Designing a minibinder against a GTP pyrophosphokinase

Our target is a GTP pyrophosphokinase from Bacillota, or possibly one domain of it.

Target sequence: MLNYIRALLIMLWAHKGQKDKGGHLYWGHPWRVSCHVKGWRAKTIALLHDVIEDNPVLTLANFYFLDDEQRAALKLLTHDKSVPYFDYVQQIKMNKLAREVKLADLNDNMDLTRLGKITHKDEERYKKYAYCVEILKNAHQ

Starting binder: MSEEEEEEVVELLAIAFELYGETHSDEEIFDAFVKAPSDDPEDAELLRRLIRRARELYRERKRRRQ

Predicted starting complex, target first:
Amino acid sequence: MLNYIRALLIMLWAHKGQKDKGGHLYWGHPWRVSCHVKGWRAKTIALLHDVIEDNPVLTLANFYFLDDEQRAALKLLTHDKSVPYFDYVQQIKMNKLAREVKLADLNDNMDLTRLGKITHKDEERYKKYAYCVEILKNAHQ
Amino acid sequence: MSEEEEEEVVELLAIAFELYGETHSDEEIFDAFVKAPSDDPEDAELLRRLIRRARELYRERKRRRQ
């Protein structure tokens, strides 16, 4: 619980003032993702999963309270934009903690009801995310 | 959870109330926090109590500044 609350404070600070595609405060997204994974260790990573990606001045060193598995998962979840998106998702599928968090992340991003008007771009993004969900569900192979 | 760890959680949550207190009411912030993860009913109850304590601490500190 304590490490989850530490992560919550960092997430709220890092995303302060940030808005999502629907115009809502961004902190709601990592919060909802954390609600859809199980166990304090996974929920902690769910809160932080976009922090480094969206705040490049922060590094894994800022998260001393994470264990090695959590640090590895957070590193995998941080998308280096020079890496094609599908390659990034493939790298996630082999890490159980990162995979669970990414599945919850994709499902939250696939909820189009939070958008005002659904565009063709939104529909194409939904299809992309649905494909990524199937990649991650088939990680046992 | 030790009493010292509970006090740390209360302080951290009070800071979270401070971060959003200029753009949200403390009731809105409280409502967002009480949707906390509830994998274990005892942990959920404990967290809810700590959030209530943090809101009261935030309210007290805010009143002293006014």
């Amino acid at each position: 619980m304590l490490n989850y609350i530490r992560a919550l404070l960092i997430m709220l600070w890092a995303h302060k003032g940030q808005k999502d595609k629907g115009g809502h405060l961004y902190w709601g997204h990592p919060w909802r993702v954390s609600c859809h994974v199980k166990g304090w260790r996974a929920k902690t990573i769910a809160l932080l999963h976009d922090v480094i990606e969206d705040n490049p001045v922060l590094t894994l060193a800022n998260f001393y309270f994470l264990d090695d598995e959590q640090r590895a998962a957070l590193k995998l979840l941080t998308h280096d934009k020079s890496v094609p998106y599908f390659d990034y998702v493939q790298q996630i599928k082999m890490n159980k903690l990162a995979r669970e968090v990414k599945l919850a992340d994709l499902n939250d991003n696939m909820d189009l009801t939070r958008l005002g008007k659904i565009t063709h771009k939104d529909e194409e993004r939904y299809k992309k995310y649905a494909y990524c969900v199937e990649i991650l569900k088939n990680a046992h192979q | 959870m030790s009493e010292e760890e509970e006090e740390e959680v209360v302080e951290l949550l009070a800071i979270a109330f401070e971060l959003y207190g200029e753009t949200h009411s403390d009731e809105e912030i409280f409502d967002a926090f009480v949707k906390a993860p509830s994998d274990d009913p005892e942990d959920a109850e404990l967290l809810r109590r700590l959030i209530r304590r943090a809101r009261e601490l935030y309210r007290e500190r805010k009143r002293r500044r006014q």

Every structure and binding effect we discuss is inferred by computation, not observed in an experiment.

We begin with L12->M, in the binder's first helix, and predicted binding drops. The model cannot place the binder with confidence either before or after the mutation, so there are no contacts to explain the drop. The starting design remains the template, our best design so far.

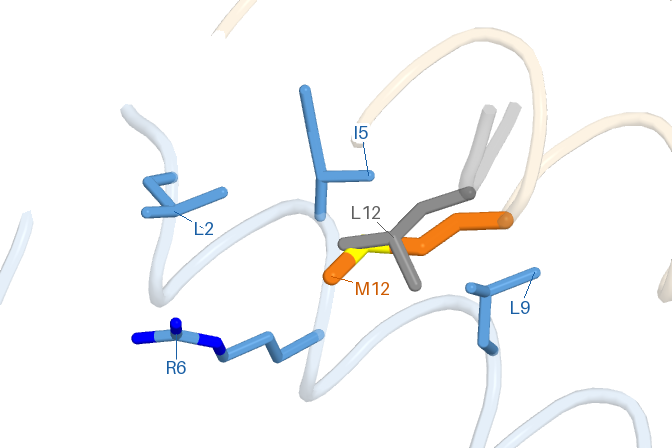
L12->M near target L2, I5, R6 and L9, with the old side chain in gray, the new one in orange and the target's residues in blue. The close-ups each come from a single predicted structure, whose polar contacts are dashed; the text goes by what most predictions agree on, which may be fewer bonds.

Round two is G21->S, which on this prediction would make binding stronger. The binder now settles into a defined position, although the serine, in a loop, makes no lasting contact with the target. Serine allows fewer backbone shapes than glycine, so it may help by steadying that loop. We carry it into the template.

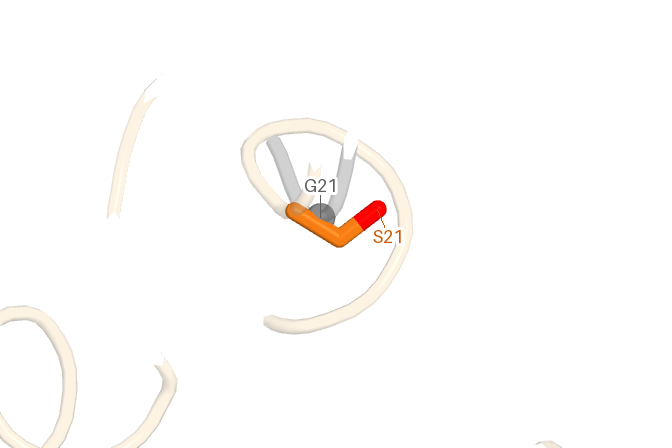
G21->S, with no target residue close enough to be drawn.

When Y20->F is introduced in round three, modelled binding is weakened. In the template, this first-helix tyrosine lies against target L12 and W27 and hydrogen bonds to the backbone of that leucine. Phenylalanine keeps the ring but lacks the hydroxyl, and the binder's placement becomes uncertain. The hydrogen bond probably helps fix its position, and we keep the tyrosine.

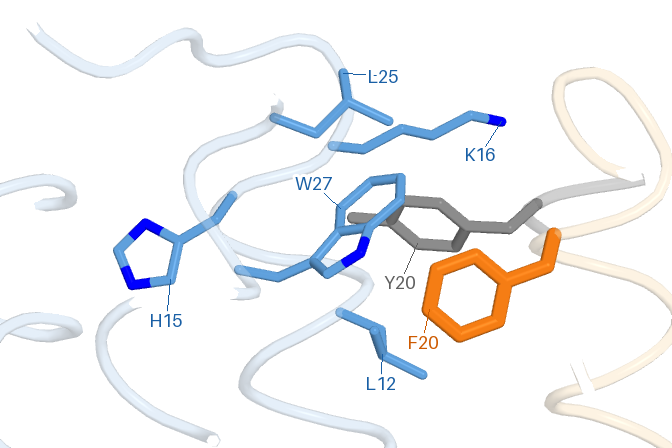
Y20->F beside target L12, H15, K16, L25 and W27.

Round four tries L12->F, and predicted binding falls. We can now see the binder's leucine nestled against target I5, R6 and L9, whereas the phenylalanine version has no reliable placement. Since methionine also fared worse, this spot seems to prefer the shape of leucine to just any hydrophobic side chain.

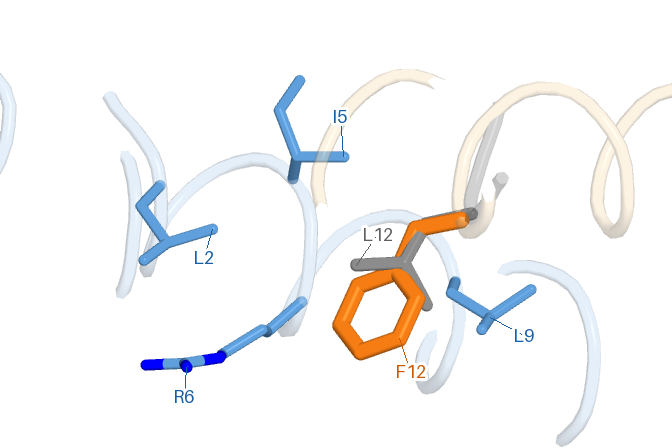
L12->F beside target L2, I5, R6 and L9.

In round five, L19->V would make binding much weaker, according to the model. Binder L19, further along the first helix, rests on target L12, W13 and K16. With valine, no clear binding arrangement emerges. Valine is shorter and less comfortable in a helix, and may simply fail to reach across that patch.

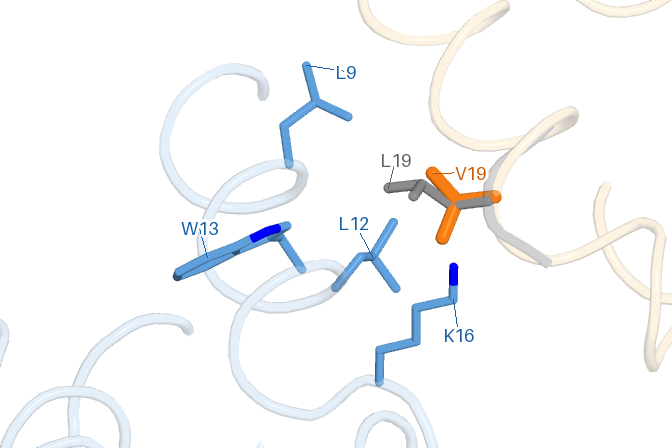
L19->V beside target L9, L12, W13 and K16.

With E8->F in round six, computed binding is weakened. This first-helix glutamate touches target L2 and forms a salt bridge with target R6. An aromatic ring cannot replace that charge pairing, which may be why the binder's position becomes doubtful. The template stays as it is.

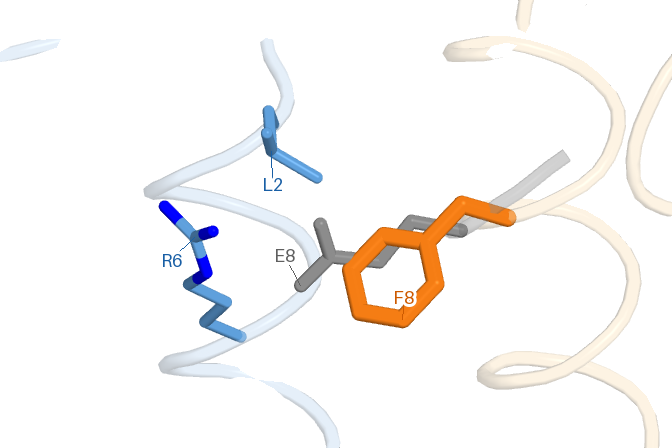
E8->F beside target L2 and R6.

Round seven combines L19->E/A36->I/D43->E, and predicted binding stays about level. Binder residue 19 gives up target L12 and W13 but gains a salt bridge with K16. In the loop after the second helix, residue 36 trades target W31 for Y4, W27 and W40. In the third helix, residue 43 keeps its hydrogen bond to target W40 but loses M1. Elsewhere, binder H24, A32 and F33 gain contacts, while Y20 leaves target W27. Gains and losses may cancel, but we cannot separate the mutations, and none is kept.

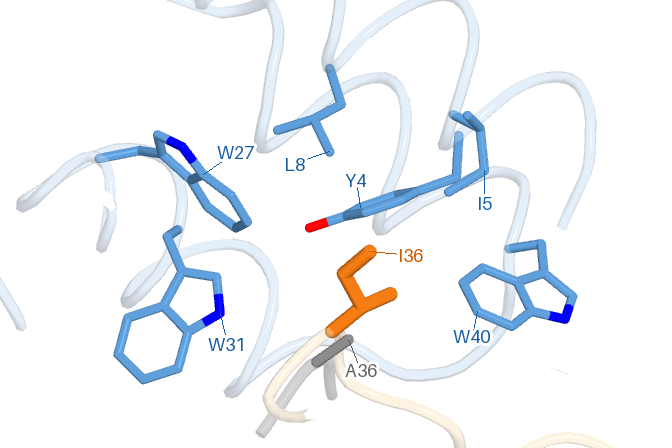
A36->I among target Y4, I5, L8, W27, W31 and W40.

Round eight, L46->I, would make essentially no difference to predicted binding. Either side chain reaches target M1 from the third helix, as we might expect from such similar residues. Binder P37 loses touch with target K43 at no evident cost, and we stay with leucine.

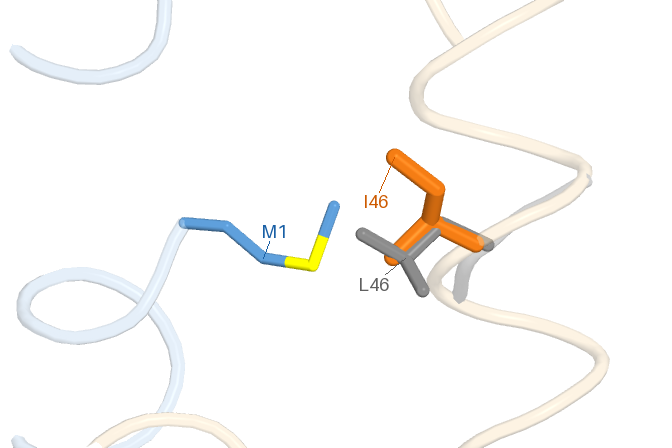
L46->I beside target M1.

When A36->G goes into the template in round nine, modelled binding improves. The alanine sat against target W31, while glycine only grazes W31 and C35. The gains come from its neighbors: binder P37 leaves target C35 for Y4 and W40, and binder D39 forms a salt bridge with target K43. Glycine plausibly lets the loop bend into a better fit, and we carry it forward.

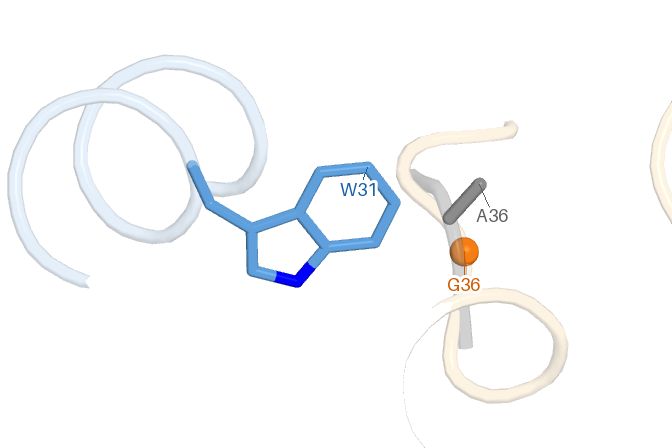
A36->G beside target W31.

Round ten brings L13->I, and predicted binding goes down. Both side chains contact target I5 from the first helix, and the visible loss is a distant one, between binder P37 and target W31. That hints at a small shift of the binder without really explaining the result. The template is unchanged.

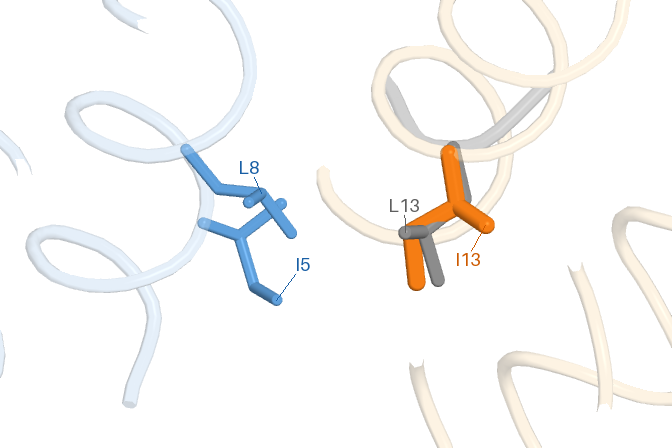
L13->I beside target I5 and L8.

On the prediction for round eleven, E11->R would make binding weaker. Neither side chain at this first-helix position holds a steady contact with the target, so the contacts do not tell us why reversing the charge costs anything. We leave it out.

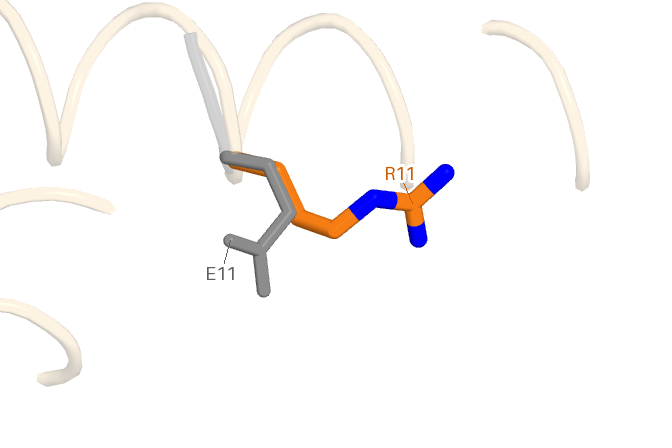
E11->R, with no target residue within drawing range.

With A32->V in round twelve, computed binding is essentially unchanged. The alanine, in the second helix, touches target W27, and valine adds W31. A larger hydrophobic group evidently fits, but the added contact brings no clear benefit, and it is not adopted.

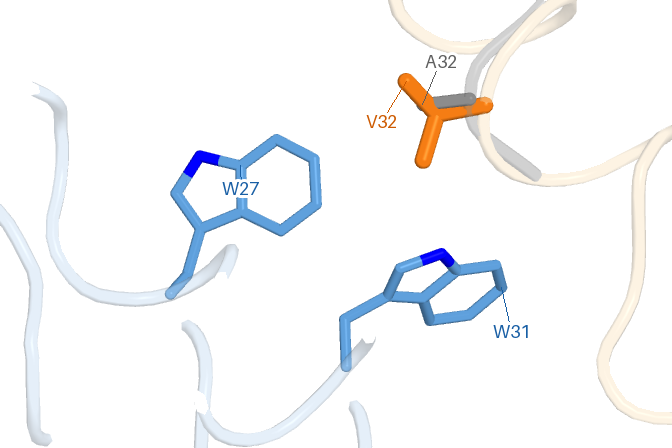
A32->V beside target W27 and W31.

Round thirteen is L19->K, and predicted binding drops sharply. Where leucine covered target L12, W13 and K16, lysine leaves the binder without a dependable placement. It would bring a positive charge onto a largely hydrophobic patch and next to another lysine, both likely penalties.

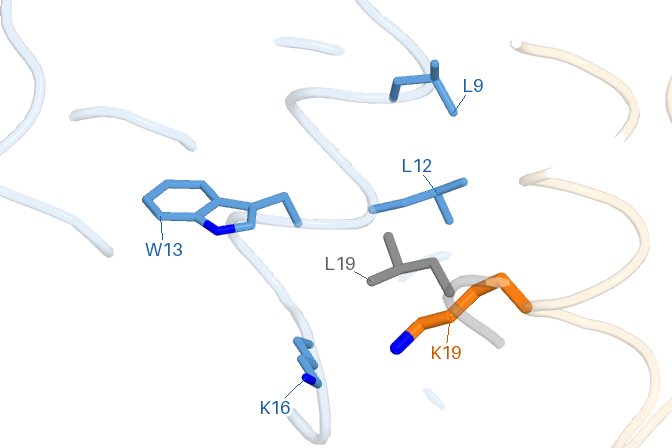
L19->K beside target L9, L12, W13 and K16.

In round fourteen, M1->T/E8->M/Y20->F would make binding far weaker, by the model's estimate. Binder M1 only brushed target M1 and L2, but E8 supplied the salt bridge to R6, and Y20 the hydrogen bond to the backbone of target L12. The new design cannot be placed reliably. Losing both polar anchors is a plausible cause, consistent with rounds three and six, though we cannot apportion the blame.

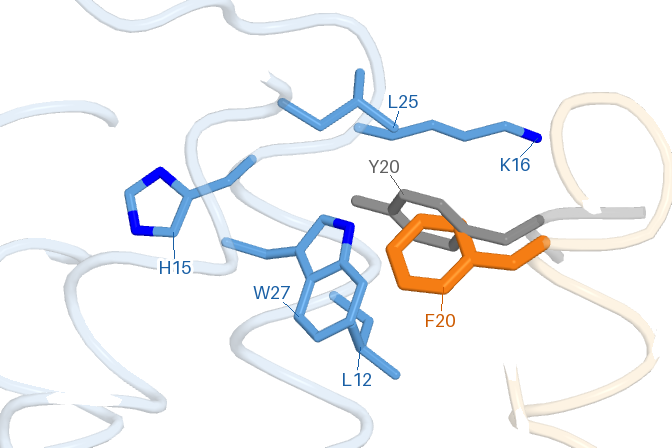
Y20->F next to target L12, H15, K16, L25 and W27.

When E11->R/A32->I/I51->A is introduced in round fifteen, predicted binding is improved. Binder residue 11 and residue 51, in the third helix, stay clear of the target before and after. Residue 32 keeps target W27, now reaches L8, and hydrogen bonds through its own backbone to W31. Binder H24 gains a hydrogen bond to target W27 and S38 meets W40, while Y20 loses target L25, and F33 and P37 lose W31. The isoleucine is a tempting explanation, but it was never tested alone, so the credit goes to the set. All three join the template.

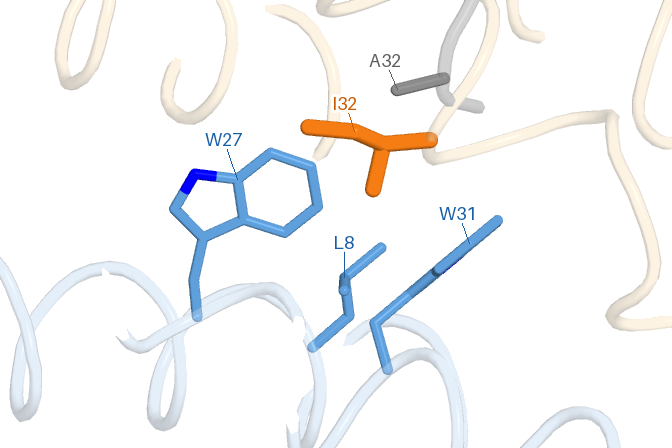
A32->I beside target L8, W27 and W31.

Round sixteen tries L19->Y/I32->D/K35->R, and modelled binding falls steeply, with no trustworthy placement left. In the template, binder L19 covers target L12, W13 and K16, I32 lies on L8 and W27, and the loop residue K35 leans on W31. A bulky ring at 19 or a charge among the hydrophobic neighbors of 32 could each be responsible. We keep none of the three.

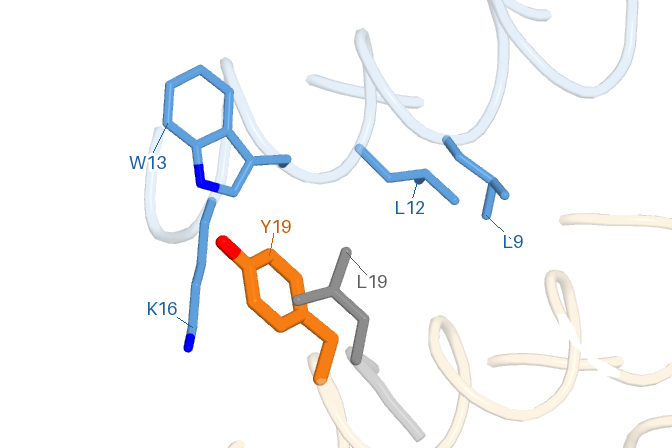
L19->Y beside target L9, L12, W13 and K16.

Round seventeen returns to L13->I, which on this prediction would make binding much stronger. Residue 13 still contacts only target I5, but binder F33 now reaches target I5 and L12, and binder L47 also closes on I5, while H24 no longer rests against W27. The same mutation was unfavorable in round ten, before E11->R/A32->I/I51->A. In this setting, the isoleucine may let all three helices gather around target I5. It enters the template.

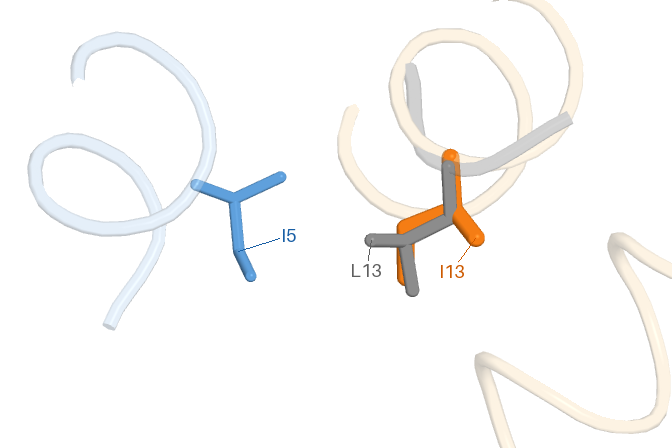
L13->I beside target I5.

With L46->F in round eighteen, computed binding is weakened. Leucine and phenylalanine both contact target M1, so the ring finds no new partner, and the contacts give no clear reason for the decline. Leucine stays.

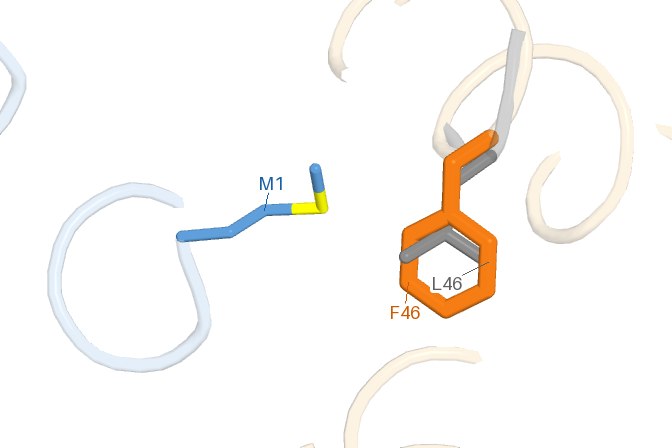
L46->F beside target M1.

Round nineteen is L12->A, and predicted binding drops substantially. The leucine lay snugly against target I5, R6 and L9, whereas alanine only skims I5 and L9. Binder D39 also loses target K38. Alanine probably leaves a gap, and with methionine and phenylalanine also worse, leucine appears to be the best fit of those tried.

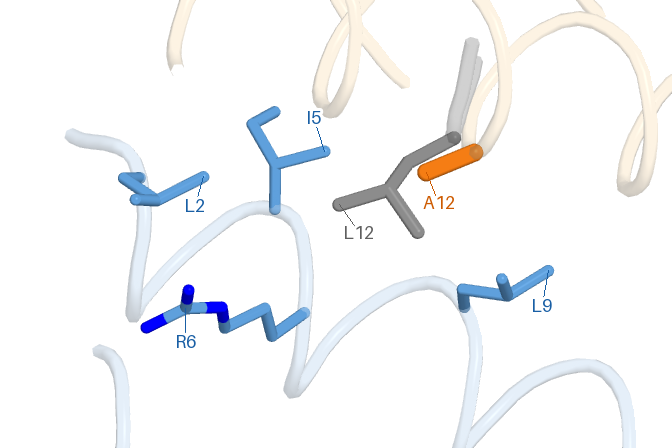
L12->A beside target L2, I5, R6 and L9.

Our best design is therefore the one from round seventeen, carrying E11->R/L13->I/G21->S/A32->I/A36->G/I51->A. It is predicted to bind far better than the start, and its interface is modelled with confidence.

Final binder: MSEEEEEEVVRLIAIAFELYSETHSDEEIFDIFVKGPSDDPEDAELLRRLARRARELYRERKRRRQ

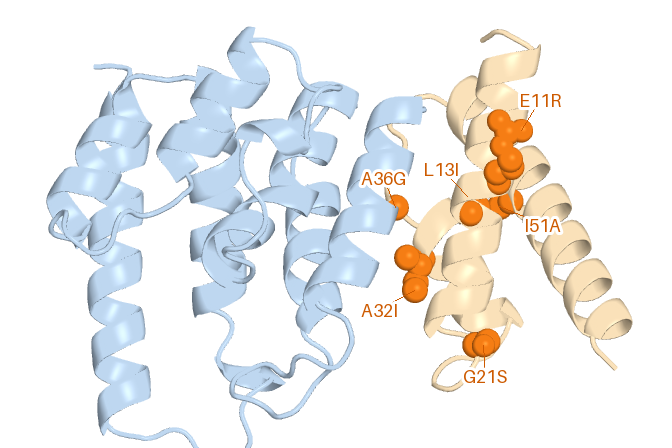
The whole final complex, with the target in pale blue, the binder in pale orange and the side chains that differ from the start as orange spheres.

So what does this target want? The predictions favor medium-sized hydrophobic side chains along its first helix: binder L12 against target I5, R6 and L9, and binder L19 against target L12, W13 and K16. Binder I13, F33 and L47 converge on target I5, I32 covers target L8, L12 and W27, and an aliphatic residue at 46 is enough for target M1.

Around that core, they favor specific polar groups. Binder Y20 offers a hydroxyl to the backbone of target L12, and glutamate is preferred at 8, near target L2 and R6, although its salt bridge is not seen in the final model. Binder D39 pairs with target K43, and D43 hydrogen bonds to target W40. In the loops, the predictions favor serine at 21 and glycine at 36, the latter apparently letting binder P37 settle on target Y4 and W40.

They argue against shrinking or enlarging binder L12, placing valine or lysine at 19, removing the hydroxyl at 20, and putting phenylalanine at 8 or 46. And as isoleucine 13 shows, a side chain the model disfavors in one template can be strongly favored once the rest of the binder has changed.